Q: The target here is the SseB protein N-terminal domain-containing protein from Sulfolobaceae, and the binder is a nanobody. Residues are counted straight along each chain as shown. Which surface of the target does the binder cover?

Target sequence: MDKELLNFLLNNEPQRIYKDDKYLEILNKLSEIDAKLQLLLKSKPNKSICEQILGKTYVIVSASEIDPKLHPSLFILDLDGEKVLVTFKDTIELLKMYFMIYKDQVEIKIPRRLTPLFGFLKKNGLIYLDHEDMTYKFV

Starting binder sequence: QVQLQESGGGLVQPGGSLRLSCAASGSSTDIDVMGWYRQAPGKQRELVAAITDDGRTAYADSVKGRFTISRDNAKNTVYLQMNSLKPEDTAVYYCTAIDAETEDLYWGQGTQVTVSS

The predicted pose of the binder on its target:
Amino acid sequence: MDKELLNFLLNNEPQRIYKDDKYLEILNKLSEIDAKLQLLLKSKPNKSICEQILGKTYVIVSASEIDPKLHPSLFILDLDGEKVLVTFKDTIELLKMYFMIYKDQVEIKIPRRLTPLFGFLKKNGLIYLDHEDMTYKFV
Amino acid sequence: QVQLQESGGGLVQPGGSLRLSCAASGSSTDIDVMGWYRQAPGKQRELVAAITDDGRTAYADSVKGRFTISRDNAKNTVYLQMNSLKPEDTAVYYCTAIDAETEDLYWGQGTQVTVSS
Repeated sequence: MDKELLNFLLNNEPQRIYKDDKYLEILNKLSEIDAKLQLLLKSKPNKSICEQILGKTYVIVSASEIDPKLHPSLFILDLDGEKVLVTFKDTIELLKMYFMIYKDQVEIKIPRRLTPLFGFLKKNGLIYLDHEDMTYKFV
Repeated sequence: QVQLQESGGGLVQPGGSLRLSCAASGSSTDIDVMGWYRQAPGKQRELVAAITDDGRTAYADSVKGRFTISRDNAKNTVYLQMNSLKPEDTAVYYCTAIDAETEDLYWGQGTQVTVSS
């Protein structure tokens, strides 16, 4: 809380903000409100899968945490029977467009926000470079 | 936001030709890659052709030599010249564009192409 704003609220006169009885009372109430807000934030449900993807481009979650029937816009790829990779179908189509147009140069041309997804797919053998046409393809 | 409007679809006999057009408009006109997808009934959507703002092109194997993608950057318009059409080319054709700034992919509403005797 800005001390000058607090002083204005307490007495409406143009004075420096001081720690008097009313000022301290307001600060204590603000501290209580902040503590209650922190408790509410701790109890807030986790972000939806869609919100997590918007922040990270893709996520890896337990297969039990996602029902494909509830998320028709999501691309869900099984990794090991327990974990799945989840991203938007449009993100996959964006990758495919870059694979087609930039071929073996795609690693340097891909949008920076897609680099972690591309790297994950490549590292885990989920895409490969087809040397017949020099194009990355999904396994 | 980018809005895409396709035109030029229709009914054509095998061996015929069509030219699709798609104009991009909206608050952003800096368009990186434009392209065409198609989706036949009961099939998955497939990438047909793409073109960069500096004129680099790529084509699906199924259309190479028959289809030509081109672009007019001044009009933010992409074209697909489709020659030697086959019944297998029957699909809804969707224009796509990538906003250069946000890197988001946008889709048009689609235009029907039907190749039938």

A: Mostly one helix, running from the target's Asp90 to Tyr102, plus a neighbouring patch that includes Lys109, Pro111, Arg113 and Leu114. The helix offers greasy side chains (Leu94, Met97, Met100, Ile101), two acids (Asp90, Glu93) and two tyrosines (Tyr98, Tyr102). In the starting design, the binder's Tyr37 hydrogen-bonds to Glu93, its Leu47 and Ala58 cover Met100, and its CDR3 lies over Leu94 and reaches Arg113. The structures and every change in binding discussed here are computed predictions; no measurement has confirmed them.

Q: The starting design is the current lead. Take D32W, in CDR1. The binder's Asp32 hydrogen-bonds to the target's Tyr98, and tryptophan is far larger and uncharged. Pick the right word for the variant's predicted binding: stronger or weaker?

A: Weaker, by a large margin, so the starting design stays the lead. The model doesn't settle on a reliable position for Trp32, so its contacts can't be read. A plausible reason is that such a bulky ring doesn't fit where the small acid sat.

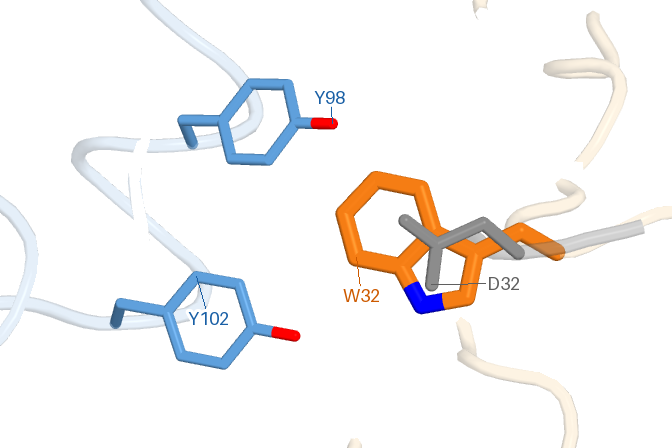
D32W beside the target's Tyr98 and Tyr102, with the old side chain gray, the new one orange and the target's residues blue. In every panel, a dashed line is a polar contact in that particular model; a bond that most other predictions lack is treated as absent in the text.

Q: Now E103V, in CDR3. The binder's Glu103 forms a salt bridge with the target's Arg113, rests against Pro111, and makes a backbone hydrogen bond to Arg113. Valine can't form the salt bridge. Is the predicted binding lower or higher after this substitution?

A: Higher, and E103V becomes the current lead. Val103 keeps the backbone hydrogen bond to Arg113 and touches the target's Leu94, Pro111 and Leu114. Probably the greasy contact with these apolar neighbours is worth more than the lost charge pair.

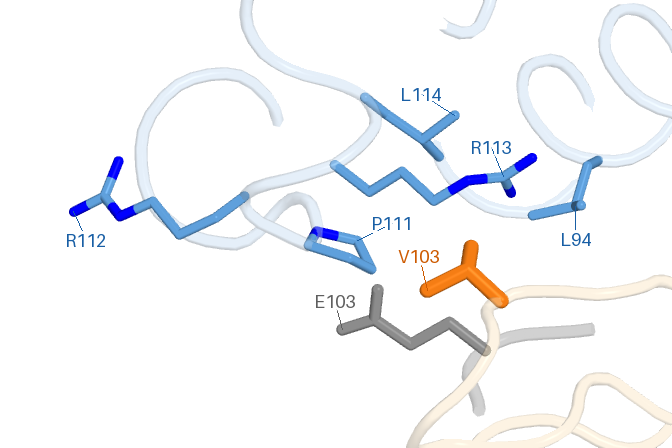
E103V beside the target's Leu94, Pro111, Arg112, Arg113 and Leu114.

Q: Back to position 32 with D32H, made on the new lead. Asp32 still hydrogen-bonds to the target's Tyr98. True or false: this variant is predicted to bind less tightly than the current lead does?

A: False; binding is predicted to be roughly equal, and the lead is unchanged. His32 keeps the hydrogen bond to Tyr98, adds one to Tyr102 and lies against Tyr98, while the binder's Thr52 loses its contact with Tyr102. Keeping the polar link to Tyr98 may be why histidine is tolerated.

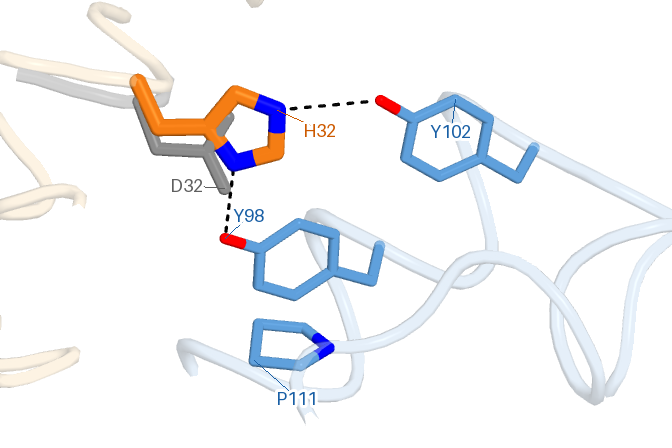
D32H beside the target's Tyr98, Tyr102 and Pro111.

Q: Next, L105M in CDR3. In the current lead, the binder's Leu105 packs against the target's Asp90 and Leu94. Does methionine make the association less stable, as predicted?

A: Yes, less stable, so the lead stays. Met105 touches Glu93 and Leu94 but no longer Asp90, and the binder's Trp107 loses its packing on Glu93. Methionine is also greasy, so the likelier problem is its longer, more flexible shape.

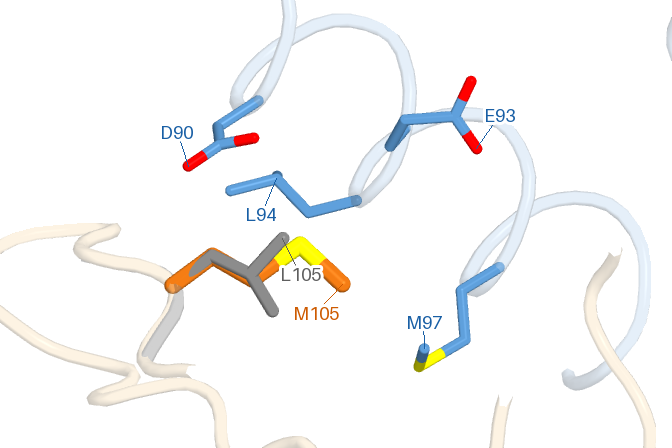
L105M beside the target's Asp90, Glu93, Leu94 and Met97, with the old binder laid onto the new pose.

Q: Y59R replaces an aromatic CDR2 residue with a long, positively charged one. The binder's Tyr59 only grazes the target's Met100. Which word suits the predicted binding, stronger or weaker?

A: Neither; about equal, and the lead is kept. Arg59 makes the same slight contact with Met100. A side chain this marginal to the interface probably has little influence on it.

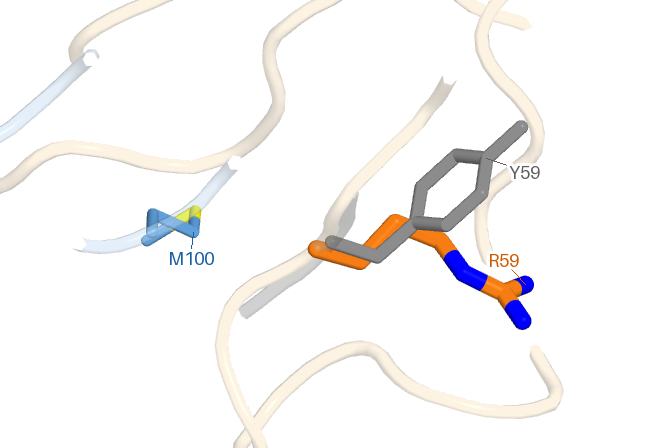
Y59R beside the target's Met100.

Q: D104T, in CDR3, swaps an acid for a small, neutral, polar residue. The binder's Asp104 lies at the edge of the target's Leu94 and Arg113, with only slight contact. Is predicted binding lower or higher?

A: Higher. The lead now carries D104T as well as E103V. Thr104 itself still only grazes Leu94 and leaves Arg113. Elsewhere, the binder's Asp32 now packs on Tyr98, Thr96 on Met97 and Leu105 on Glu93, while Val103 gives up Pro111. These small shifts don't clearly explain the gain, which is surprising given that an acid near an arginine would normally seem useful.

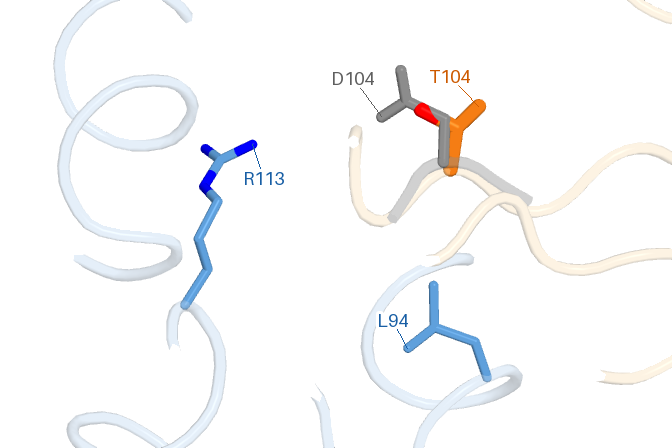
D104T beside the target's Leu94 and Arg113.

Q: Try V33I in CDR1, which adds one carbon to a greasy side chain. The binder's Val33 packs on the target's Tyr98. True or false: the variant is predicted to bind less tightly than the current lead does?

A: False; the two are predicted to be about level, and the lead stands. Ile33 still packs on Tyr98, though Asp32 and Thr96 lose their packing on Tyr98 and Met97. The two side chains are so alike that a small effect is unsurprising.

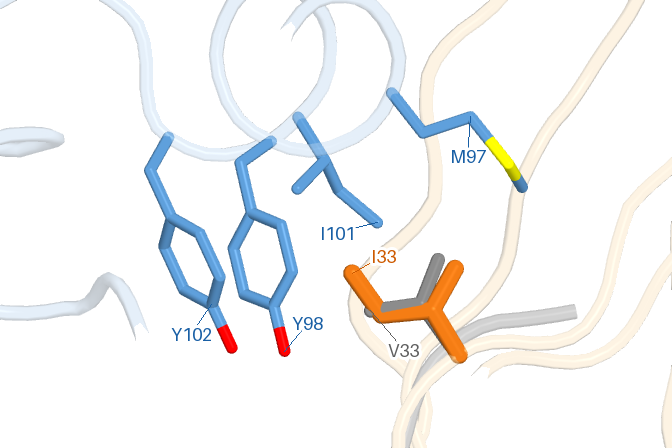
V33I beside the target's Met97, Tyr98, Ile101 and Tyr102.

Q: I51V, in CDR2, goes the other way and removes a carbon. The binder's Ile51 has only a faint contact with the target's Ile101. Does the substitution make the predicted association less stable?

A: No, stability is predicted to be about the same, and the lead doesn't change. Val51 has the same faint contact with Ile101. Both residues are greasy and similar in shape, so little is likely to be lost.

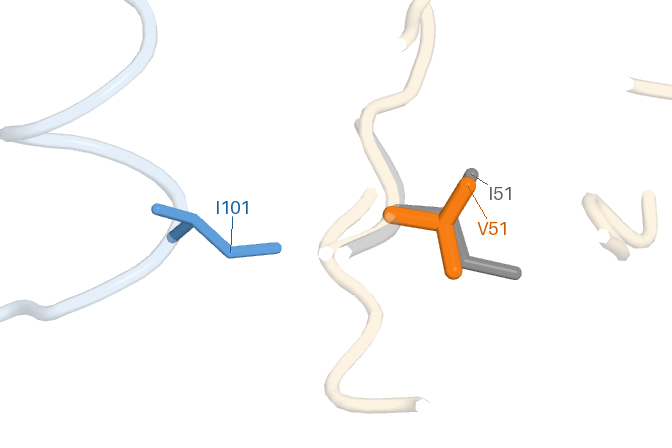
I51V beside the target's Ile101.

Q: T96L, in CDR3, puts a larger, greasy side chain where the binder's Thr96 packs on the target's Met97. Stronger or weaker predicted binding?

A: Much weaker, so the lead holds. Leu96 still touches Met97, but the binder's Tyr37 loses its hydrogen bond to the backbone of Glu93 and its packing on Met97. The extra bulk may push neighbouring parts of the binder out of place.

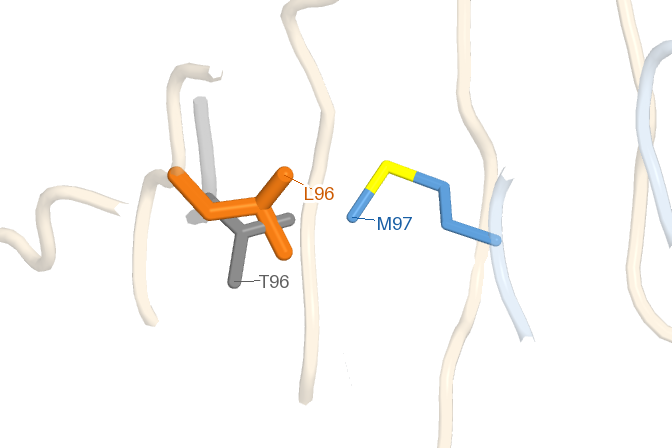
T96L beside the target's Met97.

Q: And T96D at the same position? Aspartate is close to threonine in size but carries a negative charge, and Thr96 packs on Met97 in the lead. Is predicted binding lower or higher?

A: Lower, and the lead remains. Asp96 also still packs on Met97, so the contact itself doesn't account for the drop. A charge held against a greasy methionine is a reasonable suspect.

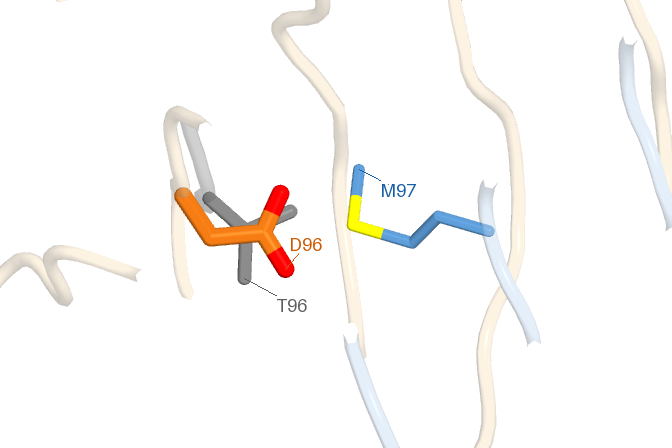
T96D beside the target's Met97.

Q: G35N, at the end of CDR1, gives a side chain to a residue that had none. The binder's Gly35 is barely in contact with the target's Met97. True or false: the variant is predicted to bind less tightly than the current lead?

A: True, and by a wide margin; the lead is retained. Asn35 gains nothing more on Met97, while Tyr37 loses both its hydrogen bonds to Glu93, one to the side chain and one to the backbone. Perhaps there is no room for a side chain at this spot.

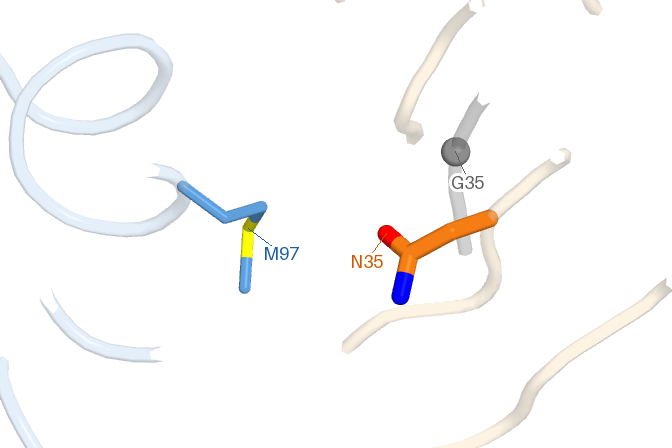
G35N beside the target's Met97.

Q: T57N, in CDR2, exchanges one small polar residue for another. The binder's Thr57 just reaches the target's Ile101. Is the association predicted to become less stable?

A: No, it is predicted to be about as stable as before, and the lead carries on. Asn57 meets Ile101 just as lightly. Neither residue seems to contribute much here.

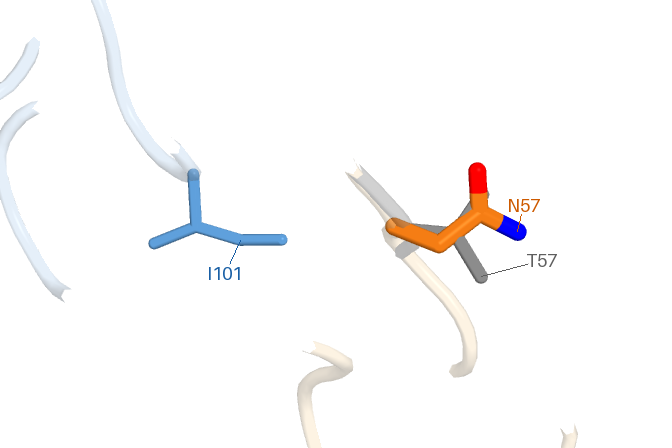
T57N beside the target's Ile101.

Q: L105I returns to CDR3 with a side chain of the same size but branched differently. In the current lead, the binder's Leu105 packs on the target's Asp90, Glu93 and Leu94. Stronger or weaker predicted binding?

A: Weaker, so leucine stays in the lead. Ile105 keeps Asp90 and Leu94 but loses Glu93, and Thr96 loses Met97. Since greasiness barely changes, the shape of the side chain probably matters.

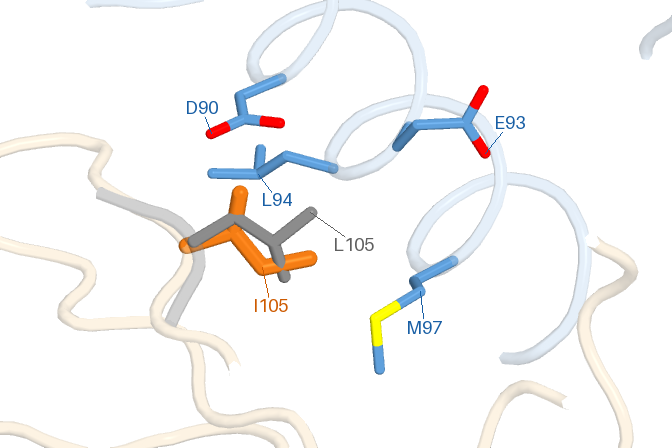
L105I beside the target's Asp90, Glu93, Leu94 and Met97.

Q: T102K, also in CDR3, introduces a long, positive side chain. The binder's Thr102 only skims the target's Arg113. Is predicted binding lower or higher?

A: Neither; essentially the same, with no change of lead. Lys102 gains a hydrogen bond from its backbone to Arg113. Placing a positive side chain near a positive arginine may cancel that benefit.

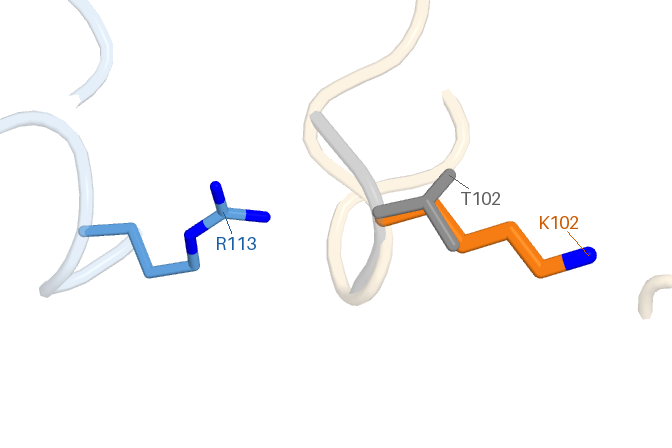
T102K beside the target's Arg113.

Q: L105Q puts a polar side chain where Leu105 packs on the target's Asp90, Glu93 and Leu94. True or false: it is predicted to bind less tightly than the current lead does?

A: True, much less tightly, and the lead is untouched. Gln105 keeps only a trace of contact with Leu94, and Tyr37 loses its hydrogen bonds to Glu93. A new salt bridge between the binder's Asp54 and the target's Lys109 doesn't make up for this. A polar group is likely a poor substitute for leucine against Leu94.

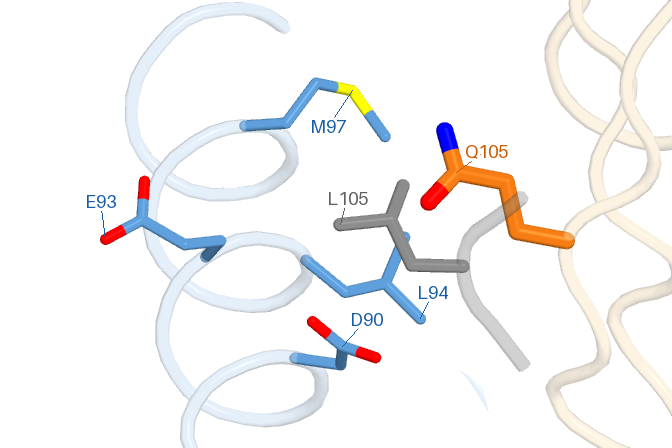
L105Q beside the target's Asp90, Glu93, Leu94 and Met97.

Q: I98L, in CDR3, is another swap between greasy residues of equal size. The binder's Ile98 packs on the target's Leu94, Met97 and Tyr98. Does leucine make the predicted association less stable?

A: Yes, far less stable, so Ile98 stays in the lead. Leu98 holds on to Leu94 and Tyr98 but loses Met97, and Thr96 loses Met97 too. With size and greasiness matched, the position of the branch is the probable cause.

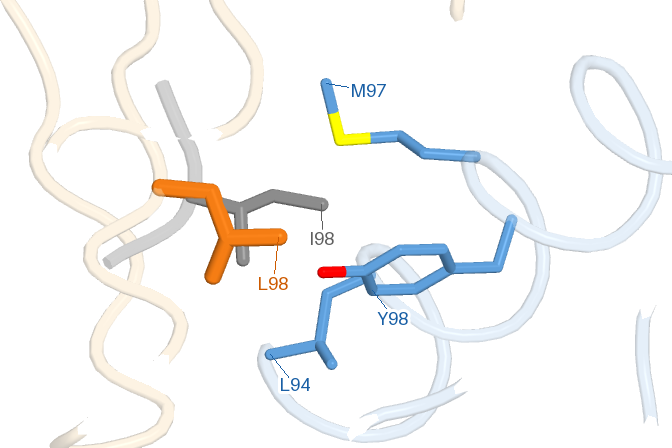
I98L beside the target's Leu94, Met97 and Tyr98.

Q: D32I replaces the CDR1 acid with a greasy residue. In the lead, the binder's Asp32 both hydrogen-bonds to and packs on the target's Tyr98. Stronger or weaker predicted binding?

A: Much weaker, and the lead is kept. Ile32 hardly meets Tyr98 and can't hydrogen-bond to it through its side chain. Leu105 also loses Leu94, and Trp107 loses Glu93. Losing the polar partner for Tyr98 is the likeliest reason.

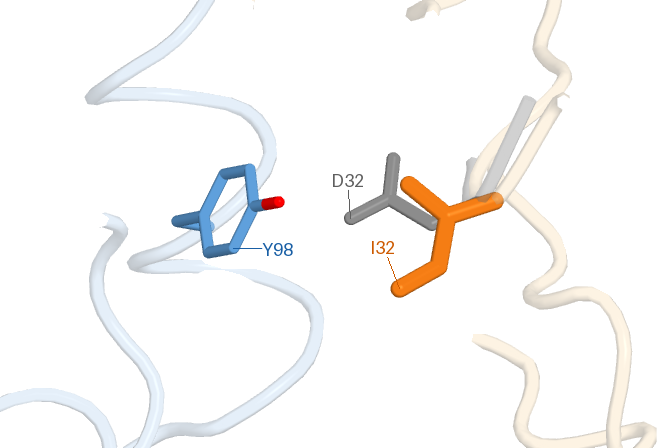
D32I beside the target's Tyr98, with the old binder laid onto the new pose.

Q: Which design is the overall best, and how does it compare with the start?

A: The one carrying E103V and D104T. It is predicted to bind far more strongly than the starting design, and each substitution was predicted to help when it was added.

Final binder sequence: QVQLQESGGGLVQPGGSLRLSCAASGSSTDIDVMGWYRQAPGKQRELVAAITDDGRTAYADSVKGRFTISRDNAKNTVYLQMNSLKPEDTAVYYCTAIDAETVTLYWGQGTQVTVSS

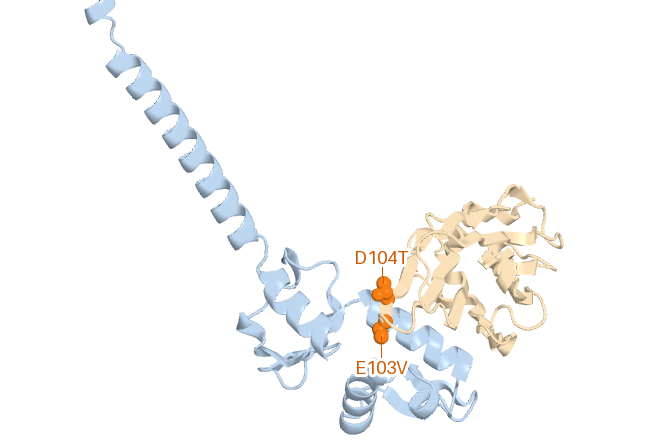
The whole final complex, with the target pale blue, the binder pale orange, and the side chains that differ from the start shown as orange spheres.

Q: What, then, does this target want from a binder?

A: The predictions favor a snug, greasy CDR3 over the helix. Position 105 wants leucine: methionine, isoleucine and glutamine are all predicted to be worse, glutamine by the most. Position 98 wants isoleucine, since even leucine costs a lot. Position 96, against Met97, favors the small, uncharged threonine over a bulkier or charged residue. At 103, valine among the apolar Leu94, Pro111 and Leu114 is favored over a salt bridge to Arg113. Threonine is favored over aspartate at 104, though the reason is unclear.

In CDR1, position 32 needs a polar side chain that can hydrogen-bond to Tyr98. Aspartate and histidine both serve, whereas isoleucine and tryptophan do badly. Position 35 is best left as glycine. The binder's Tyr37 deserves protection: its hydrogen bonds to Glu93 are lost, in part or entirely, in several of the weakest variants, though it was never changed itself.

Positions 33, 51, 57, 59 and 102 tolerate the single changes tried, so they offer freedom more than gain. The main things to avoid are extra bulk or charge against Met97, polar groups over Leu94, and the assumption that two greasy residues are interchangeable at the centre of the interface.